Fitting a nanobody to a Clostridium integrase domain

The surface this nanobody covers is helical, with aliphatic side chains and tyrosines lying among charged and polar groups. It belongs to a phage integrase N-terminal SAM-like domain-containing protein from Clostridium.

Target sequence: MSELRNKMKMYMELKGYSSITIKYYLRNISNFAKFYNKSPQLLGEKEINGYLYYCITEKQLTERSVNIIYSTLKLLYTKILM

Starting nanobody: QVQLQESGGGLVQAGGSLTLSCAVSGLTFSNFDMGWFRQAPGKEREFVAAIRASDGSTYYTDSVKGRFTISRDNAKNTVFLQMNSLKPEDTAVYYCAAAFDLFSRISGDPDLYVYWGQGTQVTVSS

Co-folded model of the target and the binder:
Amino acid sequence: MSELRNKMKMYMELKGYSSITIKYYLRNISNFAKFYNKSPQLLGEKEINGYLYYCITEKQLTERSVNIIYSTLKLLYTKILM
Amino acid sequence: QVQLQESGGGLVQAGGSLTLSCAVSGLTFSNFDMGWFRQAPGKEREFVAAIRASDGSTYYTDSVKGRFTISRDNAKNTVFLQMNSLKPEDTAVYYCAAAFDLFSRISGDPDLYVYWGQGTQVTVSS
């Protein structure tokens, strides 16, 4: 988690994300990992869909909030974890 | 509130054509891959076609290849299914569905689709 967190933070700083946005994205990653009790490196697209579905149906998050979580996980897996 | 609303179903003779539409609201359409599924009476729901948000690539189940065309209009938040050369075995309720556009290839797995429409009946008579 700490190495992954640092890679994500550094990438986002280099791309010019605000400190507030970075804070939310890192929290989203932590919450995702806690939901499955596993490092995101061990998770994949099925777990991402399952988590987003949980956020929609059980947490009843707004579409805006779910899109932010989606954007977080898409960034993590396409730019950081590849 | 997210809404997927199918339209364009109806009764058509074998060999005929129909165009289904699915109007999508309450979501960021460009973040979602769109799919069509169908369910005939007494059968399991089956995948028909899908179109990817990121690159527009398409995927079809074998039984509809060459006859059906999926397309999307991102300006109108609408996905379409053009159905040509219709057969009685195409008779089903057709469902529009949305899945988050992620890093994997387009999928026919219904478990990956998080939003579903109410369905529109297509009936093909001989």

The nanobody reaches this surface with two loops, CDR1 and CDR3. Residues are numbered sequentially along each chain, without an antibody numbering scheme. Every complex here is a computed model, and every outcome is a prediction rather than a measurement. Each design is made from, and compared with, the best so far, called the parent.

1. What do L102D and F103L do in CDR3? The binder's Leu102 and Phe103 both rest against target Glu45 and Ile48, with the leucine also reaching Tyr70 and the phenylalanine Tyr77 and Thr78. Result: Predicted affinity is far lower, and the parent stays. No reliable binding pose emerges. A carboxylate near Glu45 and the loss of an aromatic ring could both be costly.

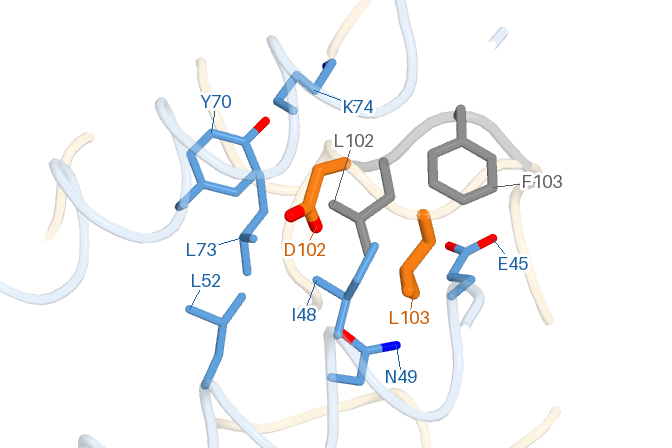
L102D and F103L are overlaid on the parent's pose near target Glu45, Ile48 and Tyr70, with old side chains gray, new ones orange and target residues blue. Only one of the repeated predictions is pictured each time, with dashes for its possible hydrogen bonds; only those that persist from model to model count as bonds in the text.

2. How does the binder take L27H, T28Y, L102E and S104K? In CDR1, Leu27 grazes target Glu63, and Thr28 hydrogen-bonds to Glu63 and Asn67. In CDR3, Leu102 lies against target Glu45, to which Ser104 hydrogen-bonds. Result: The set is expected to hurt badly. The nanobody cannot be placed with confidence, perhaps because two small hydrogen-bonding residues become bulky and a packing residue becomes charged.

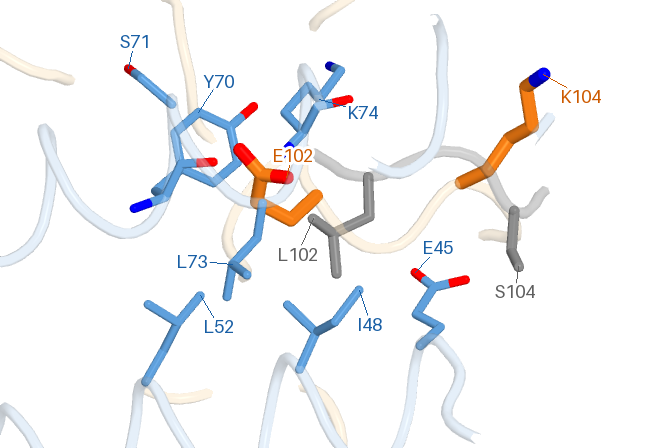
L102E and S104K are laid onto the parent's pose beside target Glu45, Ile48 and Tyr70.

3. What about L27F, F100I, L102F and S104R? Binder Phe100 nestles among target Leu52, Ile56, Val66 and Tyr70, while Leu27 borders Glu63, and Leu102 and Ser104 meet Glu45. Result: The predicted effect is strongly negative. There is no dependable pose to inspect. Positions 100 and 102 remain hydrophobic, so shape may matter, though the other mutations could share the blame.

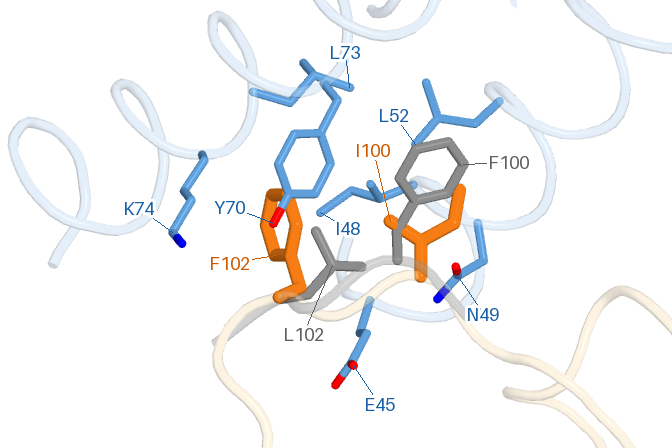
F100I and L102F appear with target Ile48, Leu52 and Tyr70.

4. What follows from D101E and D109S in CDR3? Binder Asp101 has backbone hydrogen bonds with target Tyr70 and Lys74, plus a salt bridge to the lysine. Asp109 makes no lasting contact. Result: The pair is expected to help, and this design becomes the parent. Glu101 keeps only the Tyr70 bond and Ser109 stays off the target, so the contacts do not explain the gain.

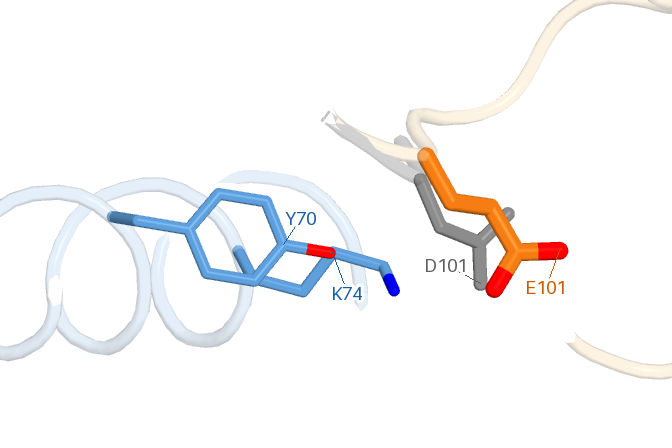
D101E is shown beside target Tyr70 and Lys74.

5. Do G26K and E101T help or hurt? Binder Gly26 brushes target Glu63, and Glu101 has its backbone bond with Tyr70. Result: They are predicted to destabilize the complex greatly. Lys26 still only brushes Glu63, forming no salt bridge, and Thr101 retains the backbone bond. The cause is not evident from these contacts.

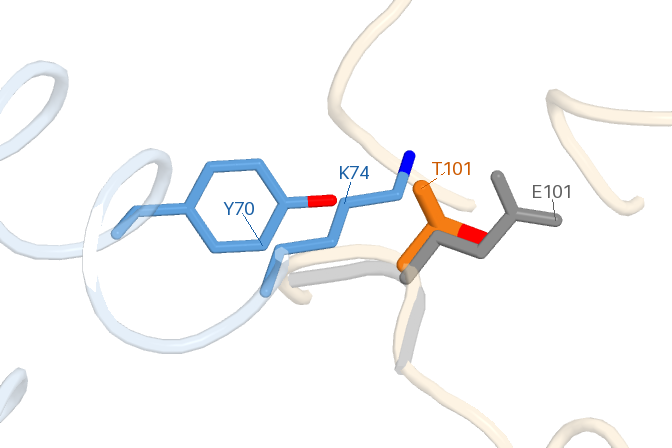
E101T is drawn with target Tyr70 and Lys74.

6. What happens with T28S and L102Y? In this parent, Thr28 has a backbone bond with target Glu63, and Leu102 touches Glu45, Ile48 and Tyr70. Result: Predicted affinity is much lower. Tyr102 adds packing and a hydrogen bond with target Asn49, which also bonds to binder Asp111. However, Ser28 loses the Glu63 bond, and binder Asn31 loses one to Asn67. The losses in CDR1 may outweigh the gains in CDR3.

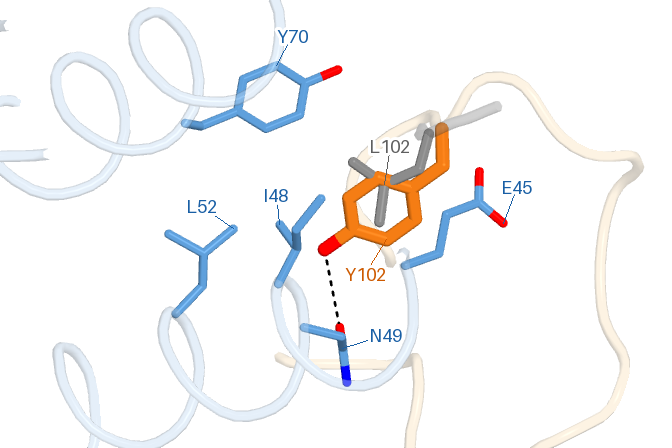
L102Y sits among target Glu45, Ile48, Asn49 and Tyr70.

7. How do N31T and F100L fare? Binder Asn31 and Phe100 both lean on target Tyr70. The first also hydrogen-bonds to Asn67, and the second touches Leu52 and Val66. Result: The predicted effect is large and negative. No convincing complex forms, possibly because these replacements cannot enclose Tyr70 as well.

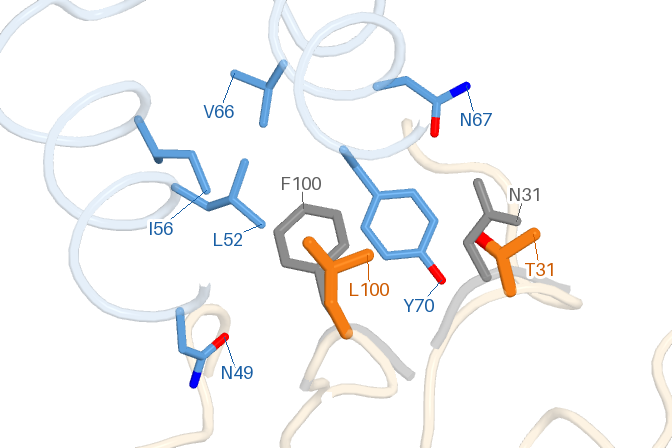
N31T and F100L are superimposed on the parent's pose near target Leu52, Asn67 and Tyr70.

8. What comes of A99V, E101D, D111S and V114P, all in CDR3? Ala99 has no steady contact, Glu101 bonds to target Tyr70, Asp111 skims Asn49, and Val114 covers Tyr53 and Ile56. Result: Predicted affinity is higher, and all four mutations carry forward. Asp101 and Pro114 keep their predecessors' contacts, while Val99 lightly touches Asn49 and Ser111 grazes Tyr53. Binder Thr28 regains its Asn67 bond, and Leu102 replaces Leu112 against Asn49. Proline may steady the loop, but its contribution is not isolated.

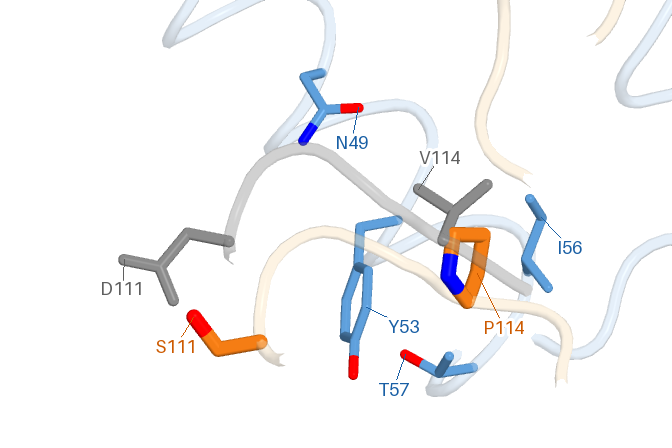
V114P and D111S are shown with target Asn49, Tyr53 and Ile56.

9. How are two positive charges, L102K and S104R, received? Binder Leu102 now contacts target Glu45, Ile48, Asn49 and Tyr70, and Ser104 hydrogen-bonds to Glu45. Result: The pair is expected to hurt severely. The binding pose becomes uncertain. Attraction to Glu45 probably cannot repay the cost of putting a charge where leucine packs.

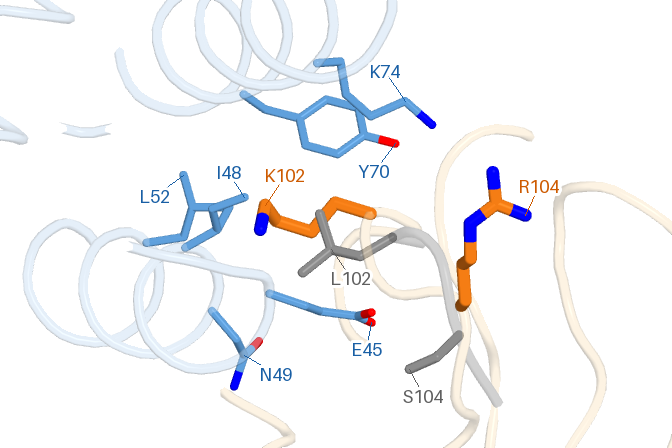
L102K and S104R are placed on the parent's pose by target Glu45, Ile48 and Tyr70.

10. Where do G26T, L27A, F100L and S104G lead? Binder Gly26 and Leu27 skirt target Glu63, Phe100 fits against Leu52, Ile56, Val66 and Tyr70, and Ser104 bonds to Glu45. Result: Predicted affinity falls far below the parent's. No trustworthy pose is found. Removing the ring and the serine hydroxyl are plausible causes, though the four mutations cannot be separated.

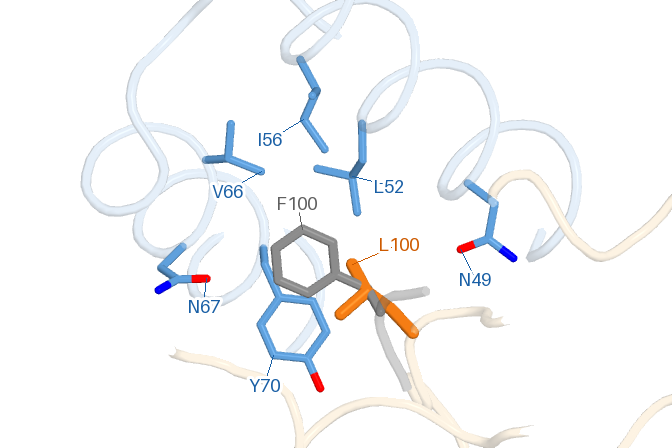
F100L is seen among target Leu52, Ile56, Val66 and Tyr70.

11. What if CDR1 takes N31F and F32L? Asn31 rests on target Tyr70, and Phe32 only just reaches Asn67. Result: The pair is predicted to stabilize the complex, giving a new parent. Phe31 lies against both Asn67 and Tyr70, while Leu32 makes no steady contact. Binder Leu27 gains Ile56, Tyr115 gains Tyr53, and Asp101 recovers its backbone bond with Lys74. In exchange, Phe100 leaves Val66, Leu102 leaves Asn49, and Pro114 leaves Ile56. An aromatic partner may suit Tyr70, although either mutation could drive the rearrangement.

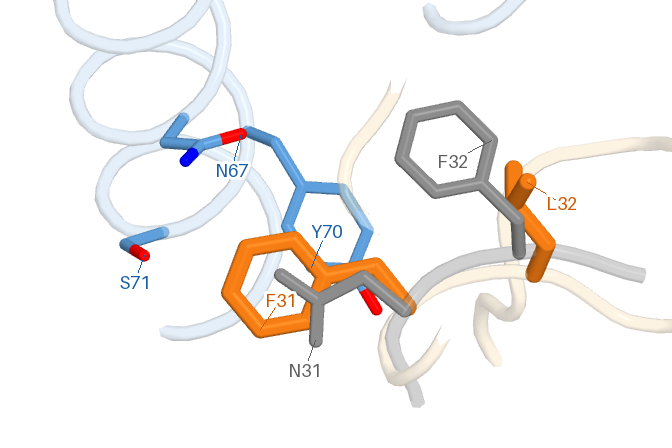
N31F and F32L appear beside target Asn67, Tyr70 and Ser71.

12. What do two more aromatics, D101W and P114F, bring? Binder Asp101 has backbone bonds with target Tyr70 and Lys74 and a salt bridge to the latter. Pro114 sits on Tyr53. Result: The predicted effect is negative. Trp101 keeps only the Tyr70 bond, while Phe114 spreads over Asn49, Gly50 and Tyr53. Binder Val99 and Phe100 pick up Asn49, but Leu27 loses Ile56 and Phe103 loses Ile48. The new contacts apparently do not make up for the lost salt bridge and packing.

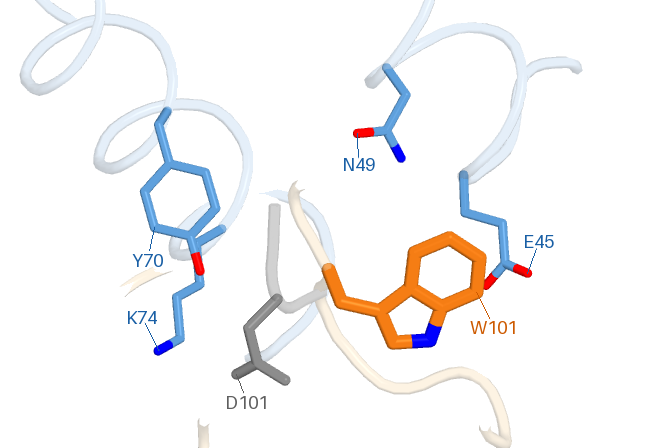
D101W is drawn near target Glu45, Asn49, Tyr70 and Lys74.

13. How do L27V, F31I, L102Y and S104N play out? Binder Leu27 touches target Ile56, Phe31 covers Asn67 and Tyr70, Leu102 meets Glu45, Ile48 and Tyr70, and Ser104 bonds to Glu45. Result: They are expected to hurt a great deal. The model settles on no clear pose, perhaps because packing changes in both loops at once.

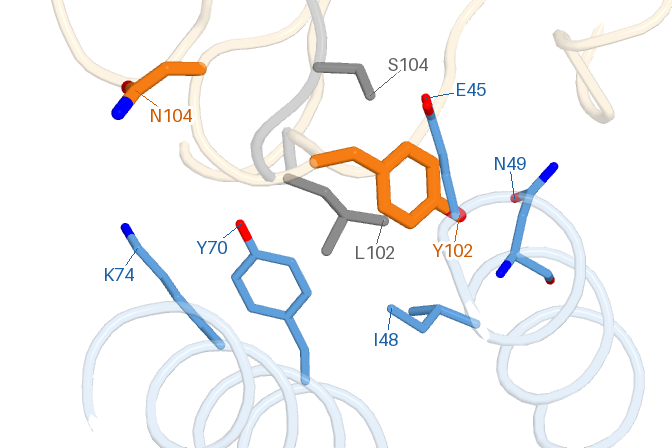
L102Y and S104N are pictured with target Glu45, Ile48 and Tyr70.

14. What is the effect of V99P, F100Y, D101E and S104R? Binder Val99 grazes target Asn49, Phe100 presses on Leu52, Ile56 and Tyr70, Asp101 pairs with Lys74, and Ser104 bonds to Glu45. Result: Predicted affinity is sharply lower, with no credible pose. Glu101 is tolerated in design 4, so suspicion falls more on the others: proline may bend the loop, and tyrosine brings a hydroxyl to a nonpolar patch.

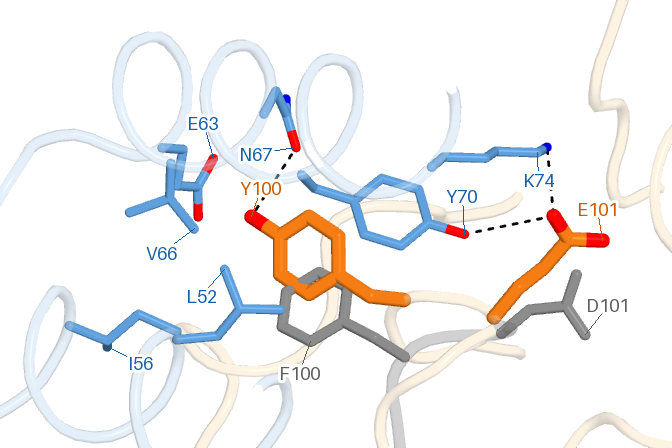
F100Y and D101E are shown among target Leu52, Ile56, Tyr70 and Lys74.

15. What about the aliphatic pair D101L and P114I? Binder Asp101 engages target Tyr70 and Lys74, and Pro114 rests on Tyr53. Result: This design is predicted to destabilize the complex markedly. Leu101 moves to Glu45 and Ile114 to Asn49. Binder Phe100 trades Ile56 for Asn49, and Thr28 loses a bond to Glu63. Without its polar links at position 101, the loop seems to slide.

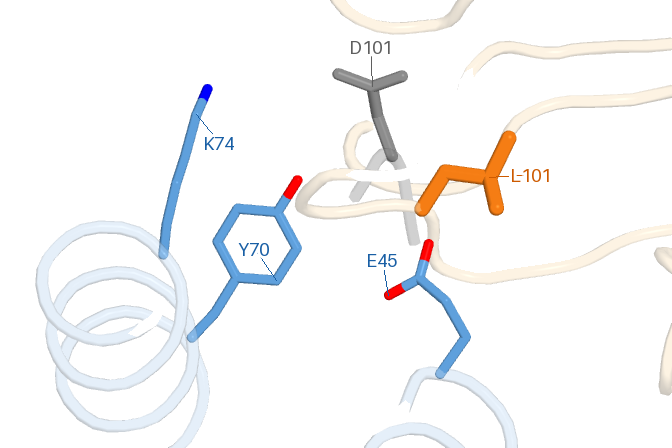
D101L appears with target Glu45, Tyr70 and Lys74.

16. What happens when the reversions F31N and L32F join D101N and S104R? Binder Phe31 covers target Asn67 and Tyr70, Leu32 has no steady partner, Asp101 pairs with Lys74, and Ser104 bonds to Glu45. Result: Predicted affinity is lower, and the parent stays. Asn31 bonds to Asn67 and touches Tyr70, Asn101 swaps the salt bridge for a hydrogen bond, and Leu27 loses Ile56. Arg104 forms a salt bridge with Glu45, so arginine can fit here, but this seemingly does not offset the losses elsewhere.

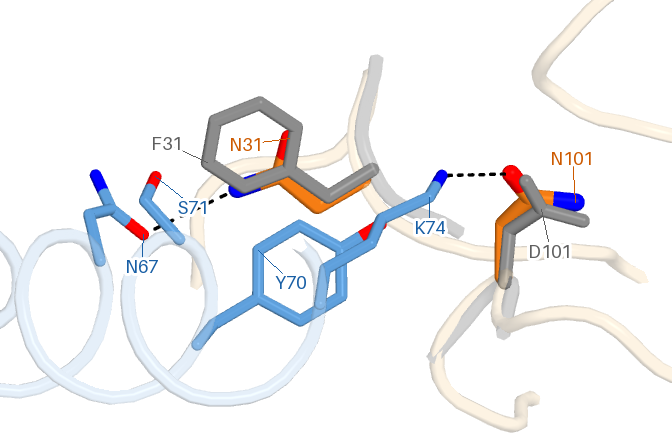
D101N and F31N are drawn beside target Asn67, Tyr70 and Lys74.

The best overall is design 11, with predicted affinity far higher than that of the starting nanobody. It carries N31F, F32L, A99V, D109S, D111S and V114P, with position 101 back at aspartate.

Final nanobody: QVQLQESGGGLVQAGGSLTLSCAVSGLTFSFLDMGWFRQAPGKEREFVAAIRASDGSTYYTDSVKGRFTISRDNAKNTVFLQMNSLKPEDTAVYYCAAVFDLFSRISGSPSLYPYWGQGTQVTVSS

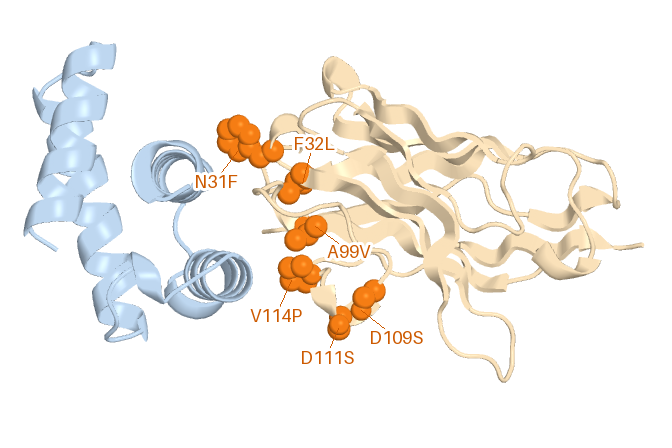
The whole final complex shows the target in pale blue and the binder in pale orange, with side chains that differ from the start as orange spheres.

What does this target want from a binder? The predictions favor a closely fitted hydrophobic core in CDR3: Phe100 against target Leu52, Ile56 and Tyr70, Leu102 against Glu45, Ile48 and Tyr70, and Phe103 extending to Tyr77 and Thr78. Alongside these, they favor an acidic residue at 101, where aspartate can pair with target Lys74, and small hydroxyl-bearing residues, Thr28 and Ser104, bonding to target Glu63 and Glu45. Binder Phe31 adds aromatic cover over Asn67 and Tyr70, while Leu27, Pro114 and Tyr115 share the target's Tyr53 and Ile56.

The predictions disfavor charge or an aromatic ring at binder position 102, replacing Phe100, and losing the acid at 101. Because these mutations always come with others, those preferences are inferences. Across the designs, a new contact is no guarantee of higher predicted affinity when established ones are lost along the way.